# Designing a minibinder for a Devosia VOC family protein

The target is a VOC family protein from Devosia, possibly a single domain of it. The site spans several β-strands and neighbouring loops, against which a 64-residue binder lays two helices and an N-terminal loop.

Target sequence: MKLNHANLAVVDVGATIAFFERFLGFTVLANRNDAFAVLDDGHGFVFNLMVPAKGEVVAYSRNFHLGFFVADEAAVRDKHAELTDAGVETGDVQFHKRGPTGSVGFYCMTPGGFLIEVAANL

Starting binder: REYEFSPRAQARLDAMLDELVELMEEYDNVDSAEEAAQIGRRMMRLMHAIIEELRREAERRRRQ

Predicted starting complex, target first:
């Protein structure tokens, strides 16, 4: 069994599409007036973005995030630099001593109102 | 940038997306909880059909 898609109501569909396309390598498969969009990560994961219902406040649980594993620490730091150079609100690169090898990563706020994590196992 | 589908698959996807956006608007405008639930179930069925269409197109492209 494989997690292969997700659907989120987000704060700003158009800005979220642009962010995922520019920084995370997603391809836009469809976009209906920035009201509903279908994105693909190039690896079989489909990510749907939609406007919230009228009167719905988009708020995610504390620490909700989507995670991206990249090849190594250099890739983590390269992405961090890319995002910070573009003016994106980005957390510090941190090391964690969890598991047999540890990990390195950071969190970043997206225009959709949720966090992403970019990390690598060491 | 748009993902390129076969003409028939693109037409099916476009029709499903148009209907989905219409249902999203209808969902915002109904007063009845039962009607909202019915619209929500139809939206979920369309989202599932969209995913299945994408799966079929990914398989088609892999063969080429």
């Amino acid at each position: 069994m494989k997690l292969n898609h997700a659907n989120l109501a987000v704060v700003d569909v158009g800005a979220t599409i642009a962010f995922f396309e520019r920084f995370l390598g997603f391809t836009v498969l469809a976009n209906r007036n920035d009201a509903f969009a279908v994105l693909d990560d190039g690896h079989g994961f489909v990510f749907n973005l939609m406007v919230p219902a009228k009167g719905e406040v988009v708020a995610y649980s504390r620490n909700f995030h989507l995670g991206f594993f990249v090849a190594d620490e250099a890739a983590v730091r390269d992405k961090h630099a890319e995002l910070t150079d573009a003016g994106v609100e980005t957390g510090d690169v941190q090391f964690h001593k969890r598991g047999p090898t540890g990990s390195v990563g950071f969190y970043c706020m997206t225009p959709g109102g949720f966090l992403i994590e970019v990390a690598a196992n060491l | 940038r748009e993902y390129e589908f076969s003409p028939r698959a693109q037409a099916r996807l476009d029709a499903m997306l148009d209907e989905l956006v219409e249902l999203m608007e209808e969902y915002d405008n109904v007063d009845s909880a039962e009607e909202a639930a019915q619209i929500g179930r139809r939206m979920m069925r369309l989202m599932h059909a969209i995913i299945e269409e994408l799966r079929r197109e990914a398989e088609r492209r892999r063969r080429q």

Every binding verdict here comes from scoring the interface of a predicted structure, so neither structures nor outcomes are measured. Each mutant is built from and compared with the running best, initially the starting binder. Substituted residues always belong to the binder, and the residues they contact to the target.

## The helical face and N-terminal loop

Problem: The first mutant changes Leu17 to Val, Met24 to Arg and Met47 to Phe. All three original residues pack on Phe36; Leu17 also meets Arg32, both methionines meet Met50, and Met47 reaches Asn7. What follows?

Solution: This is expected to be a much weaker binder, with no reliable placement on the target. Charge and altered shapes probably disrupt a hydrophobic patch, though no single substitution can be blamed.

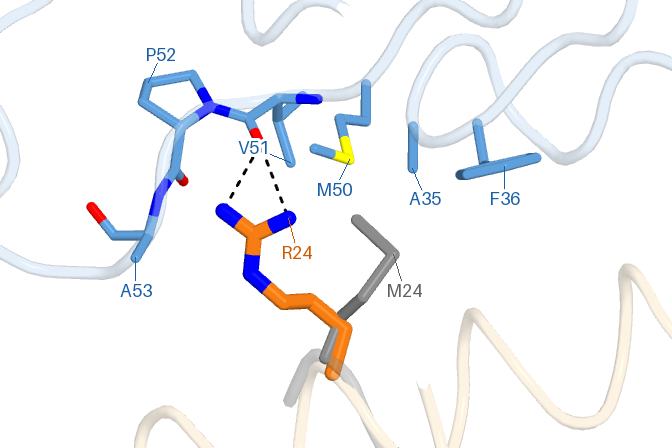
Met24 to Arg, with the old side chain gray, the new one orange, and target residues including Phe36 and Met50 blue. Here and below, any dashes link polar atoms that lie close in one sampled model; only those that persist from model to model count as bonds in the text.

Problem: Ile50, in the second helix, grazes Val38. What does Ile50 to Val do?

Solution: The substitution is expected to hurt, and the binding position becomes uncertain. Such a light contact hardly explains why losing one methyl group matters.

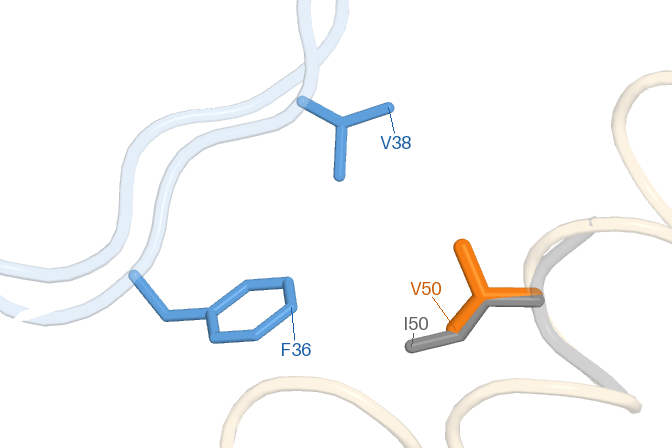
Ile50 to Val beside target Phe36 and Val38.

Problem: Tyr3 rests on Thr27 and Leu29, Leu13 brushes Ala30, and Leu20 lies against Phe36. How do Tyr3 to Thr, Leu13 to Arg and Leu20 to Ala fare together?

Solution: They are expected to hurt badly. No dependable complex emerges, perhaps because smaller side chains leave target Leu29 and Phe36 less covered.

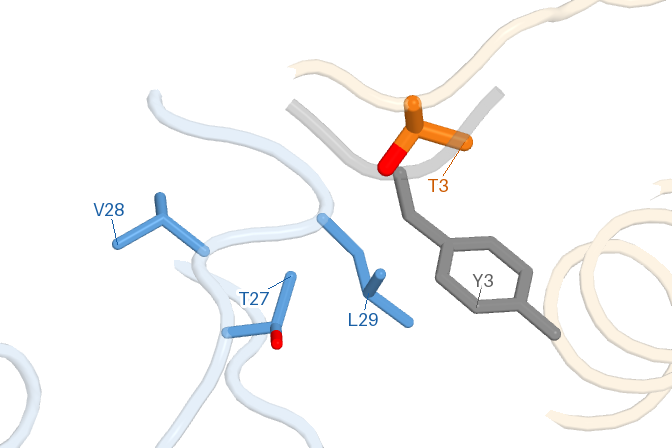
Tyr3 to Thr beside target Thr27, Val28 and Leu29.

Problem: Consider Arg1 to Met, Asp14 to Glu and Leu20 to Phe. Arg1 skims Thr27, Asp14 forms a salt bridge and hydrogen bond with Arg32, and Leu20 contacts Phe36. What is the effect?

Solution: The mutant is expected to be a weaker binder. Met1 has no stable partner, Glu14 only grazes Arg32, and Phe20 stays on Phe36. Binder Leu17 gains Ala30, but Met24, Met47 and Ile51 lose some packing. The longer acid may be poorly placed for the salt bridge.

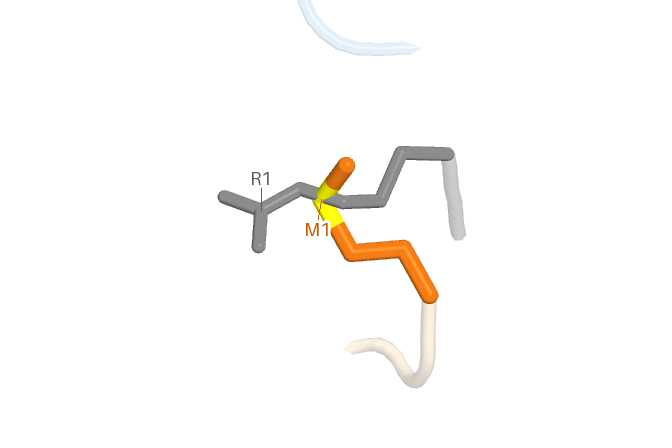
Arg1 to Met, with the old binder laid onto the new pose and no target residue close enough to draw.

Problem: What about Arg1 to Gly alone, at the residue that skims Thr27?

Solution: Predicted binding is about the same, so the running best stays. Gly1 makes no lasting contact, suggesting that the arginine contributes little.

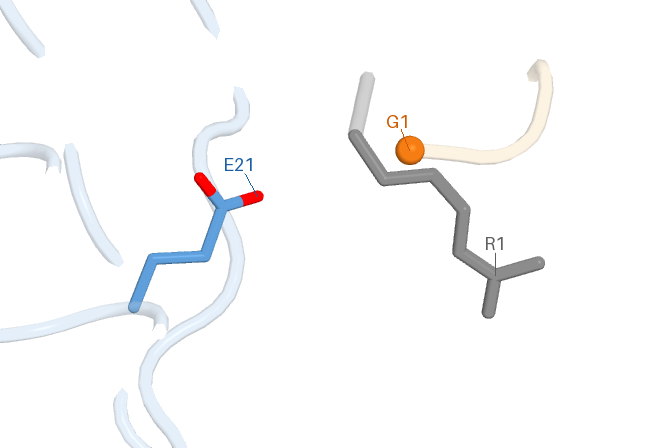
Arg1 to Gly near target Glu21.

Problem: Phe5 sits on Leu29, Leu17 on Arg32 and Phe36, and Val21 on Arg32. What comes of Phe5 to Trp, Leu17 to Ser and Val21 to Ile?

Solution: A far weaker binder is expected, without a trustworthy pose. Small, polar serine plausibly cannot replace leucine against the target's aromatic ring, although the other substitutions may contribute.

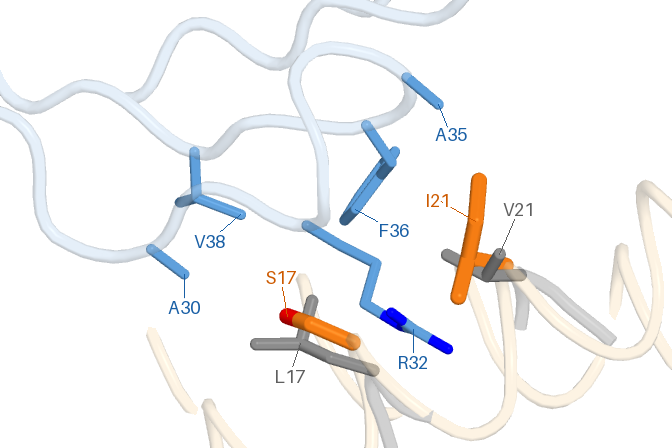
Leu17 to Ser and Val21 to Ile near target Arg32, Ala35 and Phe36.

Problem: Arg1, Leu13 and Ile50 lightly touch Thr27, Ala30 and Val38, respectively. How do Arg1 to Lys, Leu13 to Tyr and Ile50 to Tyr perform?

Solution: The combination is expected to hurt greatly, leaving the binder's placement unresolved. There may be too little room for the tyrosine rings.

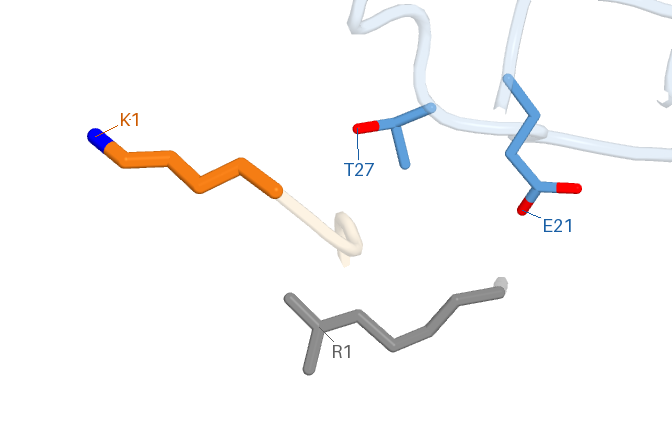
Arg1 to Lys near target Glu21 and Thr27, with the mutant laid onto the earlier design's pose.

## The helix ends

Problem: Glu59, late in the second helix, has no steady target partner. Does Glu59 to Ala matter?

Solution: It is expected to make little difference and is not kept here. Binder Leu54 trades Val46 for Val38, while Met24 loses Phe36 and Met47 loses Asn7, apparently at little net cost.

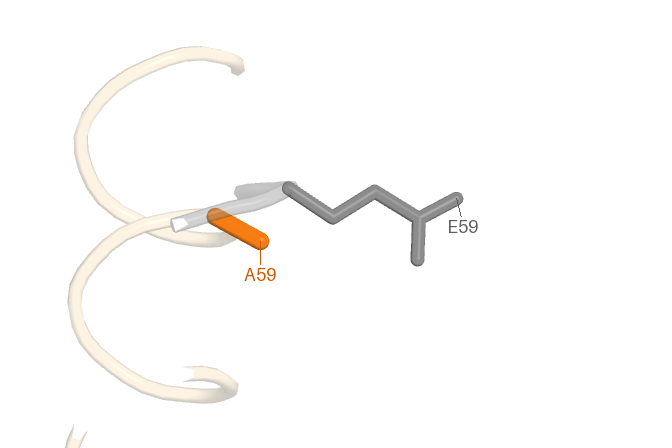
Glu59 to Ala, with no target residue near enough to draw.

Problem: Asp28, ending the first helix, packs against Ala53 and Lys54 and hydrogen-bonds to the Lys54 backbone. What does Asp28 to Glu do?

Solution: The result is expected to be a much weaker binder, and no convincing pose remains. The charge is unchanged, so the extra methylene probably spoils the hydrogen-bond geometry.

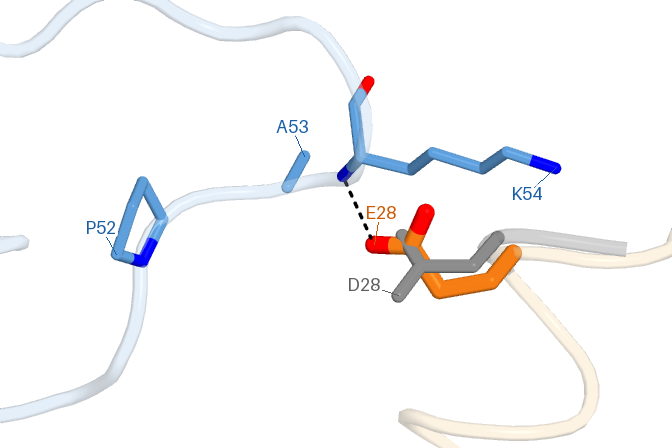
Asp28 to Glu beside target Pro52, Ala53 and Lys54.

Problem: Ala58, in the second helix, makes no consistent target contact. What happens with Ala58 to Leu?

Solution: This substitution is expected to help, and the mutant becomes the running best. Leu58 reaches Leu29, probably burying more hydrophobic surface, and binder Arg55 gains a hydrogen bond to the Asn4 backbone. The other contact shifts match those of the neutral Glu59 mutant, so they are unlikely causes.

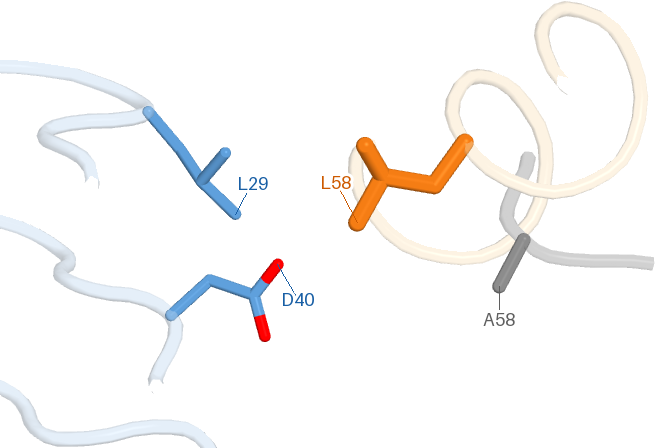
Ala58 to Leu near target Leu29 and Asp40.

## Along the target strand from Thr27 to Arg32

Problem: Val21, in the first helix, leans on Arg32. How does Val21 to Leu compare?

Solution: A stronger binder is expected, and Leu21 is carried forward. It contacts Asn33 and Ala35 as well as Arg32. Leucine's longer reach and greater preference for helices may both contribute.

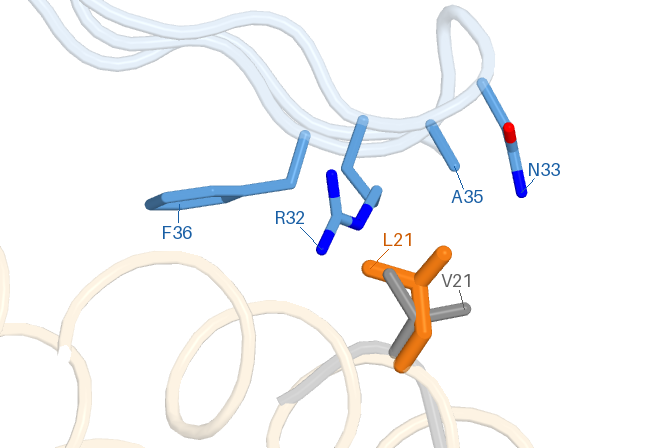
Val21 to Leu among target Arg32, Asn33, Ala35 and Phe36.

Problem: Tyr3 packs against Thr27 and Leu29, while Glu2 and Glu53 lack steady contacts. What results from Glu2 to Val, Tyr3 to Val and Glu53 to Gln?

Solution: Together they are expected to help, and all enter the running best. Val2 packs on Val28 and Ala30. Val3 touches Leu29 and makes a backbone-to-backbone hydrogen bond with Val28, while the Arg1 backbone bonds to Glu21. Valine favors extended conformations, which may let the loop pair with the target strand, but no substitution is tested alone.

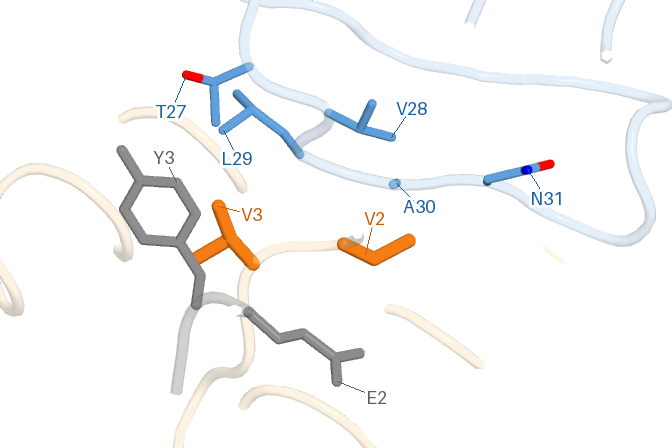
Tyr3 to Val and Glu2 to Val along target Thr27 through Asn31.

## The rim and centre of the interface

Problem: Val30, between the helices, and His48 and Glu59, in the second, have no regular target contacts. What do Val30 to Ser, His48 to Asp and Glu59 to Ala do?

Solution: This mutant is expected to be a stronger binder and becomes the running best. Asp48 merely brushes His5 and the other two remain without partners, so contacts do not explain the gain.

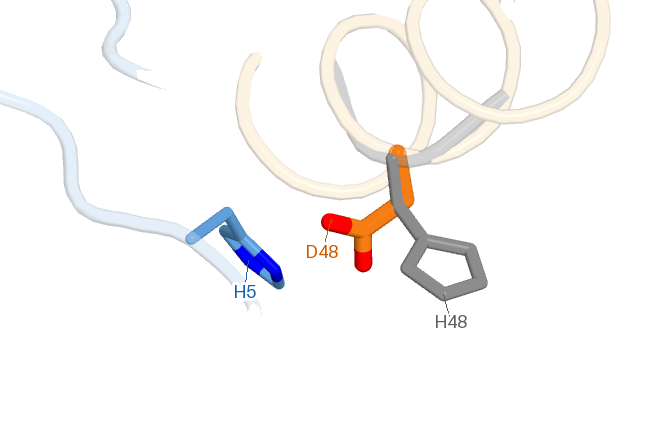
His48 to Asp near target His5.

Problem: Arg1 now grazes Glu21 and Val28, Leu21 rests on Arg32 and Ala35, and Leu54 on Leu29 and Val38. What follows from Arg1 to Gly, Leu21 to Met and Leu54 to Ala?

Solution: The set is expected to hurt. The Gly1 backbone bonds to Glu21, Met21 exchanges Ala35 for Phe36, Ile50 gains Phe36, and Ala54 keeps only Leu29. Lost packing on target Ala35 and Val38 may outweigh the additions.

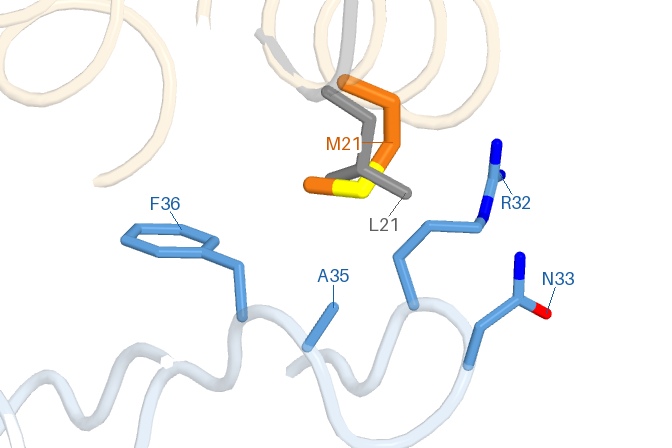
Leu21 to Met beside target Arg32, Ala35 and Phe36.

Problem: Arg1 to Gly now accompanies Glu22 to Asp and Glu25 to Asp. Arg1 skims Glu21 and Val28, and neither binder glutamate steadily contacts the target. What is the outcome?

Solution: Binding is expected to be essentially unchanged, and the running best stands. Gly1 again bonds through its backbone to Glu21. Neither aspartate engages the target, probably explaining the tolerance.

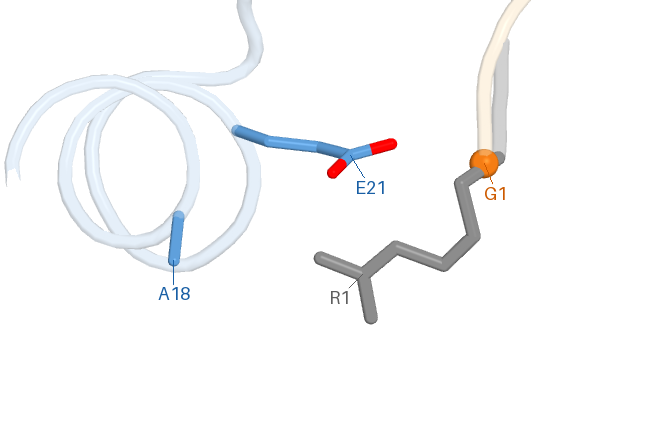
Arg1 to Gly near target Ala18 and Glu21.

Problem: Leu21 contacts Arg32 and Ala35, Asp28 holds Ala53 and Lys54, and Leu58 covers Leu29. How do Leu21 to Met, Asp28 to Asn and Leu58 to Tyr fare?

Solution: The mutant is expected to be a far weaker binder. Met21 again swaps Ala35 for Phe36, Asn28 keeps its packing and hydrogen bond with Lys54 but loses Ala53, and Tyr58 scarcely reaches Leu29. Looser packing and the loss of negative charge near Lys54 may add up.

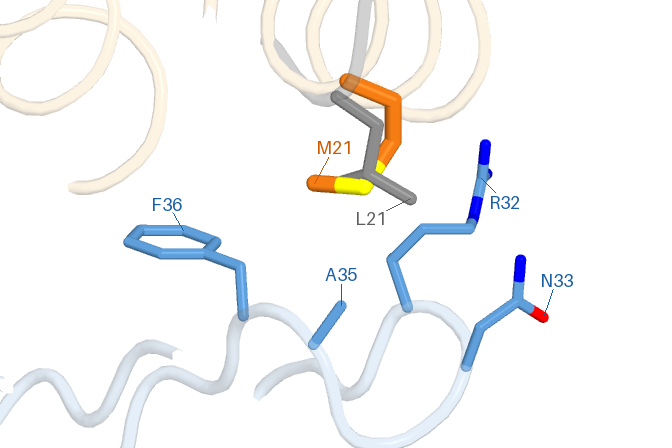
Leu21 to Met with target Arg32, Asn33, Ala35 and Phe36.

## The whole interface

The best design overall, expected to be a much stronger binder than the start, carries Glu2 to Val, Tyr3 to Val, Val21 to Leu, Val30 to Ser, His48 to Asp, Glu53 to Gln, Ala58 to Leu and Glu59 to Ala.

Final binder: RVVEFSPRAQARLDAMLDELLELMEEYDNSDSAEEAAQIGRRMMRLMDAIIEQLRRELARRRRQ

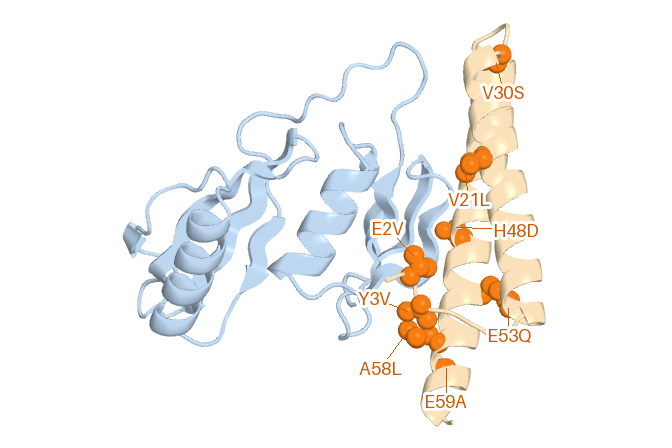
The final complex, with the target pale blue, the binder pale orange and side chains that differ from the start as orange spheres.

The predictions favor a nonpolar centre, with binder Leu17, Leu20 and Met47 on Phe36, Met24 on Met50, and Leu21 against Arg32 and Ala35. They extend that packing through Ile51 on His5, Val46 and Asn48, and Leu54 and Leu58 on Leu29. They also favor a loop that follows the target strand, as it does with Val2 and Val3.

Polar anchors surround this centre in the model. Binder Asp14 and Asp18 form salt bridges with Arg32, Asp28 bonds to the Lys54 backbone, Arg55 bonds to Asn4 and Gly44, and Arg62 pairs with Asp40.

Binder positions 1, 22, 25 and 59 appear tolerant of the neutral substitutions seen. The predictions argue against lengthening Asp28 or trimming Ile50 and, less certainly because those substitutions come in groups, against small, charged or bulky aromatic replacements in the nonpolar centre.